# Nanobody design against a CPCC family cysteine-rich protein

The target is a CPCC family cysteine-rich protein from an unclassified *Phylobacterium*-like source.

Target sequence: MTAETERTPSWPCACCGCATLKFSPWEDGHEGCPVCCWTDDQVQSRDPNFPGGANDVSLSEARENYRKLGVSDPQWIAYARPPRPDETPV

Starting nanobody, numbered sequentially along the chain: QVQLVESGGGLVQAGGSLRLSCAASGYVDSIYRIGWFRQAPGKEREGVAAMSWEDGGTLYADSVKGRFTISRDKGKNTVYLQMDSLKPEDTATYYCAALVKVDDDDYEVQWGQGTQVTVSS

This is the structural model for those sequences.
Amino acid sequence: MTAETERTPSWPCACCGCATLKFSPWEDGHEGCPVCCWTDDQVQSRDPNFPGGANDVSLSEARENYRKLGVSDPQWIAYARPPRPDETPV
Amino acid sequence: QVQLVESGGGLVQAGGSLRLSCAASGYVDSIYRIGWFRQAPGKEREGVAAMSWEDGGTLYADSVKGRFTISRDKGKNTVYLQMDSLKPEDTATYYCAALVKVDDDDYEVQWGQGTQVTVSS
């Protein structure tokens, strides 16, 4: 019942690429990815080397952190998790 | 169920070293990631270092890079935090924590009881 009743369009997270965002990048900013814990931020998406905004690390650093341990920022180590099957990139 | 027991804390002079241990028991095959957190009085708990259980990938907080090393003994379910060049600012209660798989697609964090590290000037 849960999977059949909880369907939303899924947008890719800029950090991990998983299909985890319920809102497009054009609608509402600052949605948090449950996989890597990156917070969607239009400024950091447009300038991947900018270390400010909604996140304490740049998008470039977050992507490297994700490759290393599956998390955008060391502060979120306890909260990041692997993607579910329906969250993996298509 | 996974149980985590920390040891190796104590009092050490600035510039010294300590090695913390975290012994994992129970359903250890369910561990996905394991690491160390710390909390000083009046401060929020912060991540220090962690590693992937399967492939050994690691990540460190910027404040400890180059000074702390997380490692795991192959063949044992024990994770270590080697802490070198300790500073008074490293004084905190250190917690071991593991992200464990509890269902097909669900994870939970299991915490140890903590061990005190005090670094004197």
């Amino acid at each position: 019942m849960t999977a059949e009743t909880e369907r939303t369009p899924s947008w890719p997270c800029a950090c991990c690429g998983c299909a985890t965002l319920k809102f497009s990048p054009w609608e509402d900013g600052h949605e948090g990815c449950p996989v890597c814990c990156w917070t969607d931020d239009q400024v950091q998406s447009r300038d991947p080397n900018f270390p400010g905004g909604a996140n304490d690390v740049s998008l470039s650093e977050a992507r490297e952190n994700y490759r290393k341990l599956g998390v955008s920022d060391p502060q979120w180590i306890a909260y990041a998790r692997p993607p579910r099957p329906d969250e993996t990139p298509v | 169920q996974v149980q985590l027991v920390e040891s190796g804390g104590g009092l050490v002079q600035a510039g010294g070293s300590l090695r913390l241990s975290c012994a994992a028991s129970g359903y250890v095959d369910s561990i996905y990631r394991i690491g160390w957190f710390r909390q000083a009085p009046g401060k929020e708990r912060e991540g220090v270092a962690a590693m992937s259980w399967e492939d050994g990938g690691t990540l460190y907080a910027d404040s400890v890079k180059g000074r702390f090393t997380i490692s795991r003994d192959k063949g044992k379910n024990t994770v270590y935090l080697q802490m070198d060049s300790l500073k008074p600012e490293d004084t905190a209660t250190y917690y071991c924590a593991a992200l464990v798989k509890v269902d097909d697609d669900d994870y939970e964090v299991q915490w140890g009881q903590g061990t005190q590290v005090t670094v004197s000037s």

All structures, and all verdicts on whether a swap strengthens, weakens or maintains binding, are computed rather than measured.

## Trial 1: R33T/L99S/V109A

Binder Arg33 (CDR1) hydrogen-bonds to the target backbone at Leu69, Ile77 and Ala80. In CDR3, Leu99 only grazes target Ala78 and Ala80 to Pro82, while Val109 rests on Ala78. The predicted effect is strongly positive, and this variant becomes the incumbent.

Thr33 keeps the bond to Ile77, Ser99 packs against Ala78 and bonds to the Ala80 backbone, and Ala109 touches both Ala78 and Tyr79. Binder Tyr32 gains contact with target Ala80 and Arg81. Smaller side chains may let this target segment sit closer, although no swap can be credited alone.

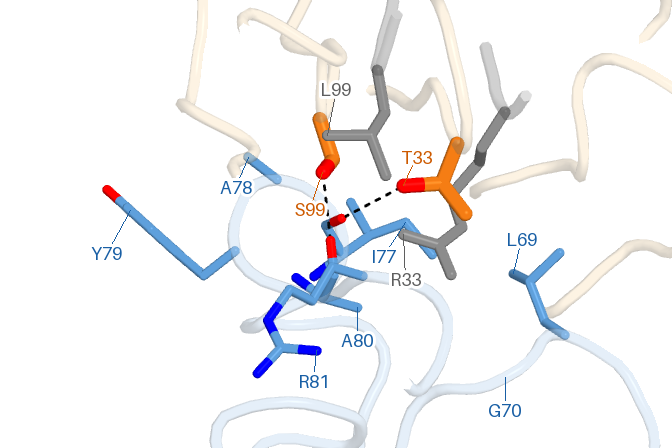
R33T and L99S beside target Leu69, Gly70 and Ile77 to Arg81, with old side chains gray, new ones orange and target residues blue. These views use one predicted model apiece and draw its polar contacts as dashes; a bond that most other predictions lack is treated as absent in the text.

## Trial 2: Y32H/E108H

Binder Tyr32 (CDR1) lies against target Ala80, Arg81 and Pro82; Glu108 (CDR3) skims Ala78. The pair has a large negative predicted effect. The pose shifts and His32 loses Ala80, while His108 remains peripheral. The smaller ring probably covers this patch less well.

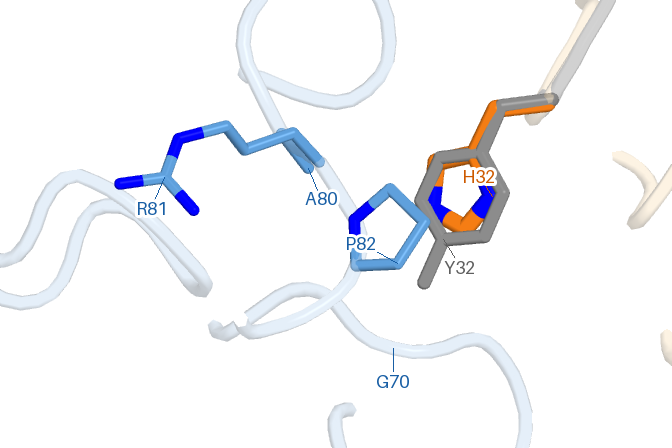
Y32H with target Gly70 and Ala80 to Pro82.

## Trial 3: S99T/Y107F

Binder Ser99 bonds to the target's Ala80 backbone, and Tyr107 (CDR3) rests on Arg81 and Pro82. The predicted effect is sharply negative, with no reliable pose. Threonine retains a hydroxyl, but its extra methyl may crowd the site; the loss of tyrosine's hydroxyl could also contribute.

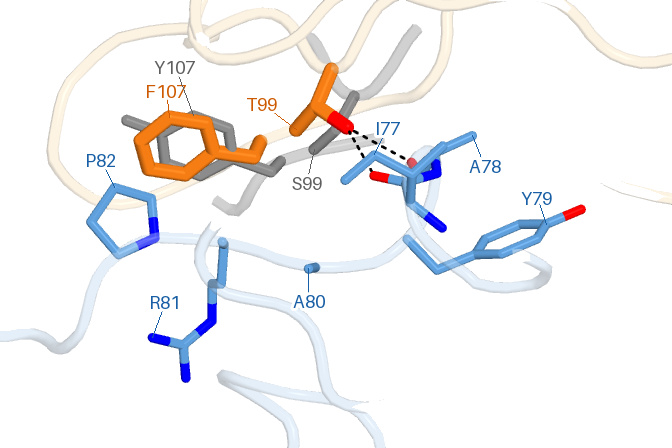
S99T and Y107F along target Ile77 to Pro82.

## Trial 4: T58L/S99L

Binder Thr58 (CDR2) brushes target Lys68, and Ser99 sits against Ala78 and Ala80. Here the predicted effect is heavily negative, and the complex cannot be modelled with confidence. Leucine, accommodated at 99 in the starting design, cannot supply serine's side-chain hydrogen bond, which may explain part of the loss.

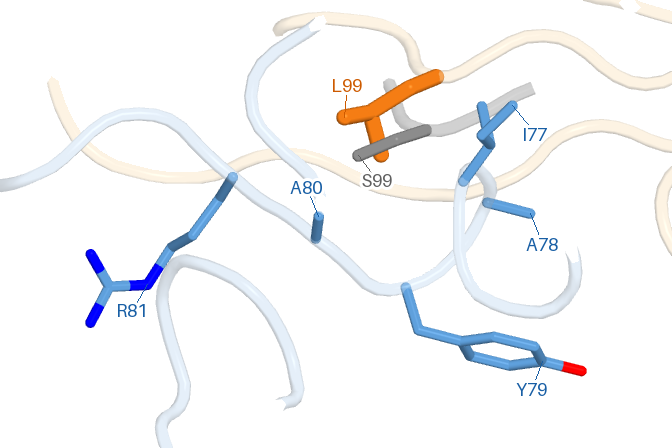
S99L beside target Ile77 to Arg81.

## Trial 5: Y32R/S99F

Both binder residues, Tyr32 and Ser99, meet the target around Ala80. Replacing them has a strongly negative predicted effect and leaves the pose uncertain. Arginine would bring positive charge near target Arg81, and phenylalanine would put a ring where a small hydroxyl fits.

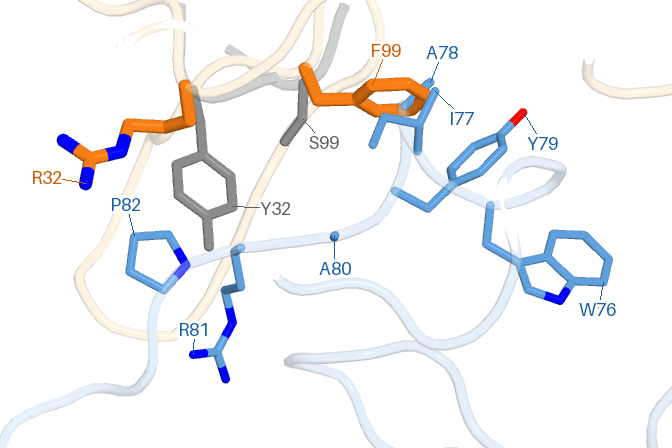
Y32R and S99F, superimposed on the earlier pose, with target Trp76 to Pro82.

## Trial 6: I34M/A97I/A109F

Binder Ile34 (CDR1) and Ala97 (CDR3) lightly touch target Ile77 and Ala78 respectively, while Ala109 packs against Ala78 and Tyr79. The predicted effect is markedly negative, and no dependable pose emerges. Added bulk around Ala78 is a plausible cause.

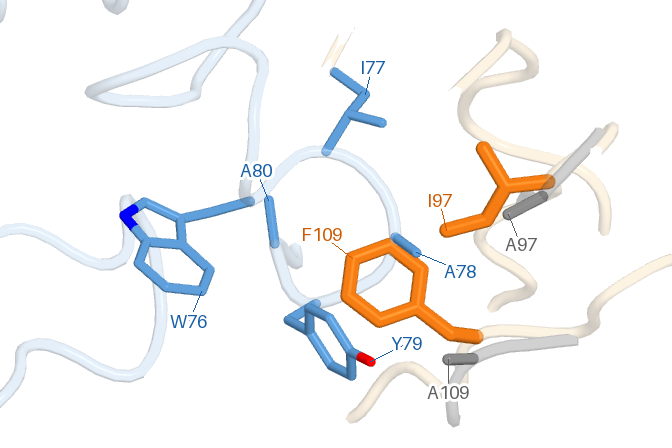
A109F and A97I, overlaid on the earlier pose, near target Trp76 to Ala80.

## Trial 7: S99I/Y107F

These swaps remove the binder's Ser99 hydroxyl, bonded to target Ala80, and the hydroxyl of Tyr107, which lies on Arg81 and Pro82. A large negative effect is predicted, without a credible pose. Isoleucine is branched and nonpolar, so it probably suits the exposed backbone poorly.

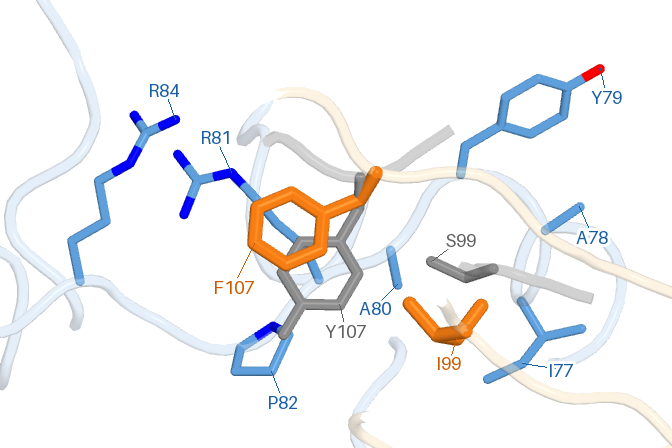
S99I and Y107F with target Ile77 to Pro82 and Arg84.

## Trial 8: I34V/G57D

Binder Ile34 grazes target Ile77, and Gly57 (CDR2) has only glancing contact with Lys68 and Leu69. The predicted effect is positive, and both swaps enter the incumbent.

The new residues remain marginal contacts. Elsewhere, binder framework Trp111 gains a hydrogen bond to target Tyr79, and binder Asp62 no longer lies near the like-charged target Glu61. Asp57 may complement Lys68 electrostatically, but no salt bridge appears, so the benefit could be indirect.

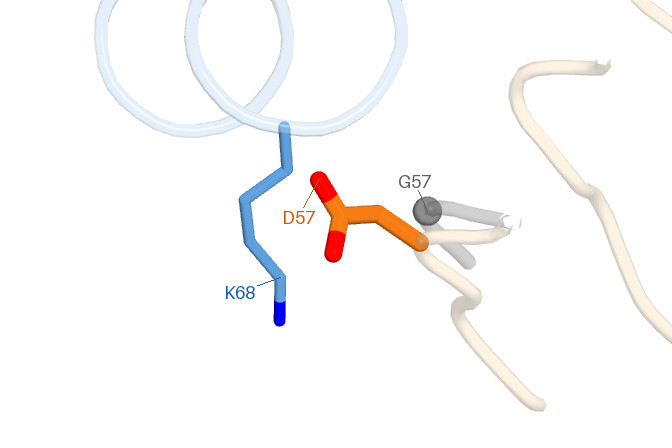
G57D near target Lys68.

## Trial 9: T33W/D57N/E108H

Binder Thr33 packs on target Ile77 and bonds to its backbone; Asp57 skirts Lys68 and Leu69, and Glu108 skirts Ala78. Together the swaps have a strongly negative predicted effect, and the placement becomes unreliable. Tryptophan's rigid bulk is the likeliest cause, though acidic groups are also lost.

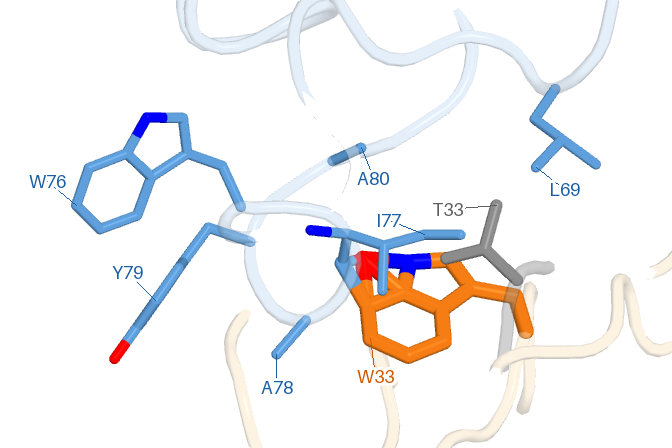
T33W beside target Leu69 and Trp76 to Ala80.

## Trial 10: Y32D/A109V

Binder Tyr32 covers target Ala80 to Pro82, and Ala109 meets Ala78 and Tyr79. The predicted effect is steeply negative, with no trustworthy pose. Although aspartate might attract Arg81, it lacks the ring's packing surface. Restoring valine at 109 may add to the cost.

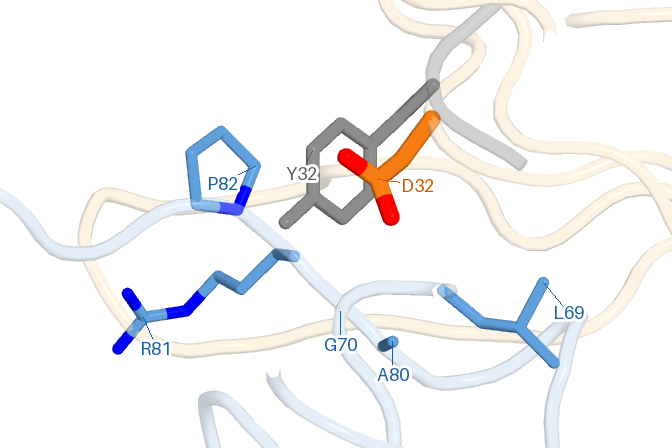
Y32D, placed on the earlier pose, with target Leu69, Gly70 and Ala80 to Pro82.

## Trial 11: Y32N/V34I

Binder Tyr32 spans target Ala80 to Pro82, while Val34 brushes Ile77. For this pair the predicted effect is strongly negative. Asn32 retains only Pro82, and Ile34 makes no stable contact. A new salt bridge between binder Asp105 and target Arg84 apparently cannot offset the lost packing.

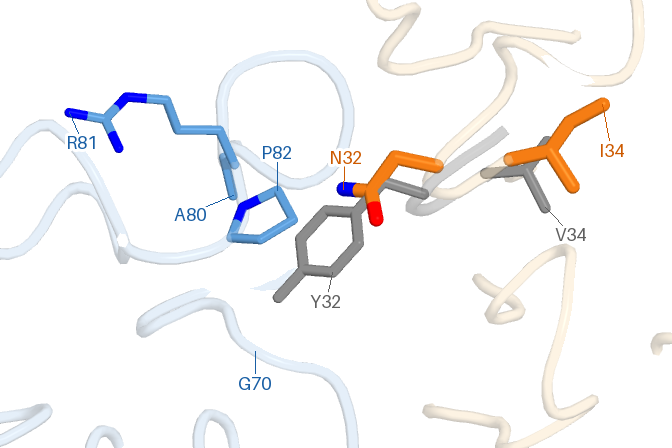
Y32N and V34I, shown with target Gly70 and Ala80 to Pro82.

## Trial 12: Y32Q/D105V

Binder Tyr32 rests on target Ala80 to Pro82, and Asp105 (CDR3) contacts Arg84 through packing and its own backbone hydrogen bond. The predicted effect is large and negative, and the pose is unresolved. Losing the ring or the acid beside Arg84 could each be responsible.

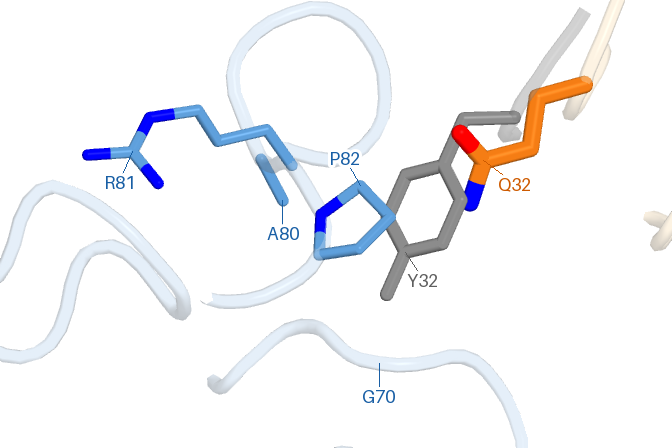
Y32Q near target Gly70 and Ala80 to Pro82.

## Trial 13: T58S/S99F

Binder Thr58 lightly touches target Lys68 and Leu69, while Ser99 bonds to Ala80. A strongly negative effect is predicted, with no convincing pose. Since T58S is conservative, phenylalanine at 99 is the more probable cause.

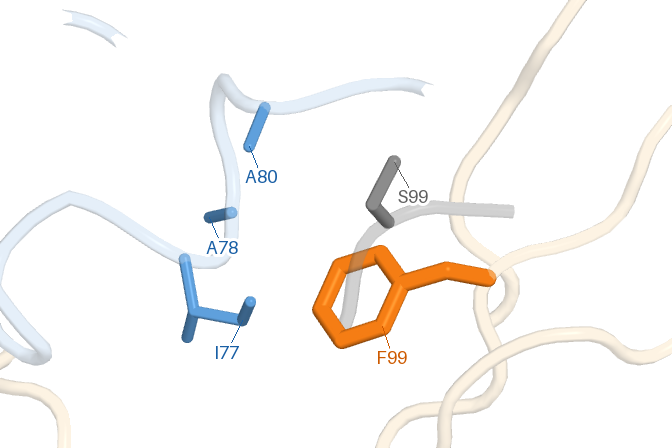
S99F with target Ile77, Ala78 and Ala80.

## Trial 14: S52N/D55S

In CDR2, binder Ser52 packs against target Leu69, and Asp55 has no persistent contact. The predicted effect is positive, making this variant the incumbent.

Asn52 keeps the packing and adds a hydrogen bond to the Leu69 backbone, while Ser55 just reaches Lys68. The longer amide plausibly spans a gap that serine could not, although the swaps are not tested separately.

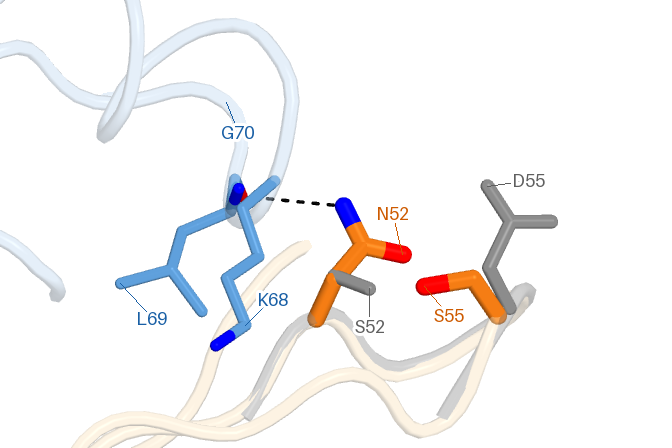
S52N and D55S beside target Lys68 to Gly70.

## Trial 15: S99E/Y107T

Binder Ser99 fits against target Ala78 and Ala80, and Tyr107 against Arg81 and Pro82. The predicted effect is severely negative, and no pose is well supported. Glutamate probably forces charge and length into a close backbone contact, while threonine may be too short to replace Tyr107.

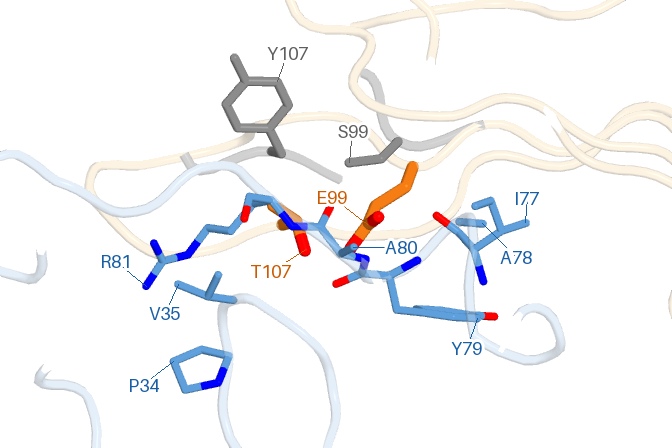
S99E and Y107T, mapped onto the earlier pose, with target Pro34, Val35 and Ile77 to Arg81.

## Trial 16: Y32S/D57W

Binder Tyr32 lies on target Ala80 to Pro82, and Asp57 now packs against Lys68. Again the predicted effect is strongly negative, and the pose is doubtful. Serine likely leaves the Pro82 patch uncovered, while tryptophan removes the acid beside Lys68.

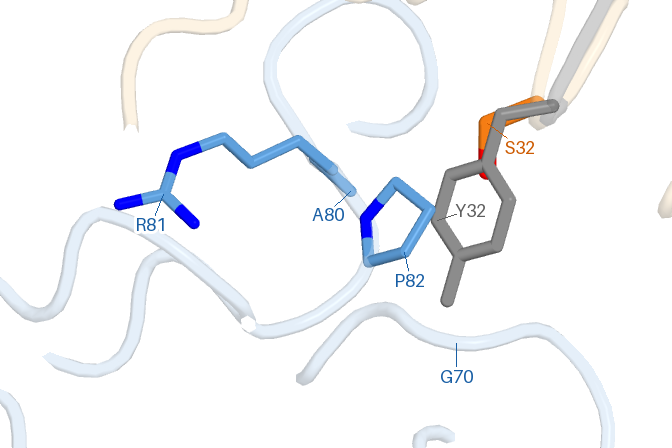
Y32S, set on the earlier pose, with target Gly70 and Ala80 to Pro82.

## Trial 17: D57E/Y107Q

Binder Asp57 rests against target Lys68, and Tyr107 against Arg81 and Pro82. The predicted effect is essentially neutral, so the incumbent stays. Glu57 and Gln107 preserve these contacts, although binder Asp105 loses its backbone bond to target Arg84. Position 107 therefore seems not to require a ring.

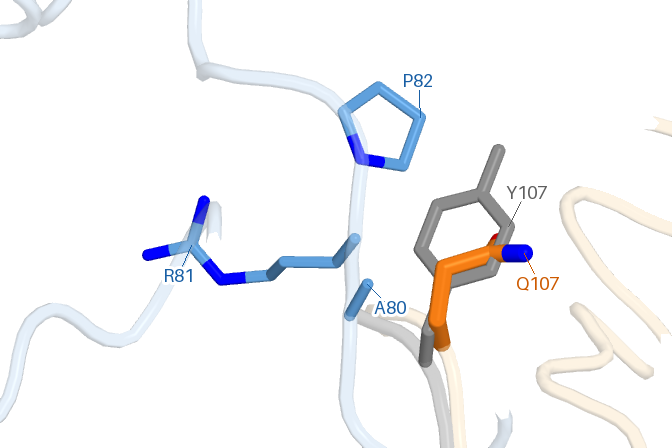
Y107Q with target Ala80 to Pro82.

## What the target asks of a binder

The best design carries R33T/I34V/S52N/D55S/G57D/L99S/V109A. It has a confidently modelled interface and is predicted to bind far better than the starting nanobody.

Final sequence: QVQLVESGGGLVQAGGSLRLSCAASGYVDSIYTVGWFRQAPGKEREGVAAMNWESGDTLYADSVKGRFTISRDKGKNTVYLQMDSLKPEDTATYYCAASVKVDDDDYEAQWGQGTQVTVSS

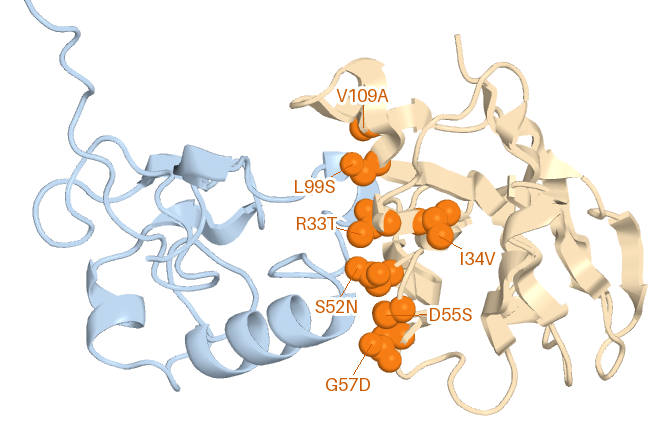
The final complex, with the target pale blue, the binder pale orange and side chains that differ from the start as orange spheres.

The predictions favor compact polar residues that bond to the target's backbone: binder Thr33 to Ile77, Ser99 to Ala80 and Asn52 to Leu69. They also favor alanine at binder 109, against target Ala78 and Tyr79, and tyrosine at 32, across Ala80 to Pro82. Around this core, binder Phe37 and Ala50 pack on target Ile77, Leu59 on Leu69 and Pro74, Trp111 on Tyr79 and Asp105 on Arg84. Either acid appears acceptable at binder 57, beside target Lys68, as does tyrosine or glutamine at 107.

The predictions disfavor replacing binder Tyr32, enlarging Ser99 even to threonine, and adding bulk at 33, 97 or 109. Because every trial combines swaps, these preferences are inferences, firmest at 32 and 99, where varied replacements all accompany large predicted losses.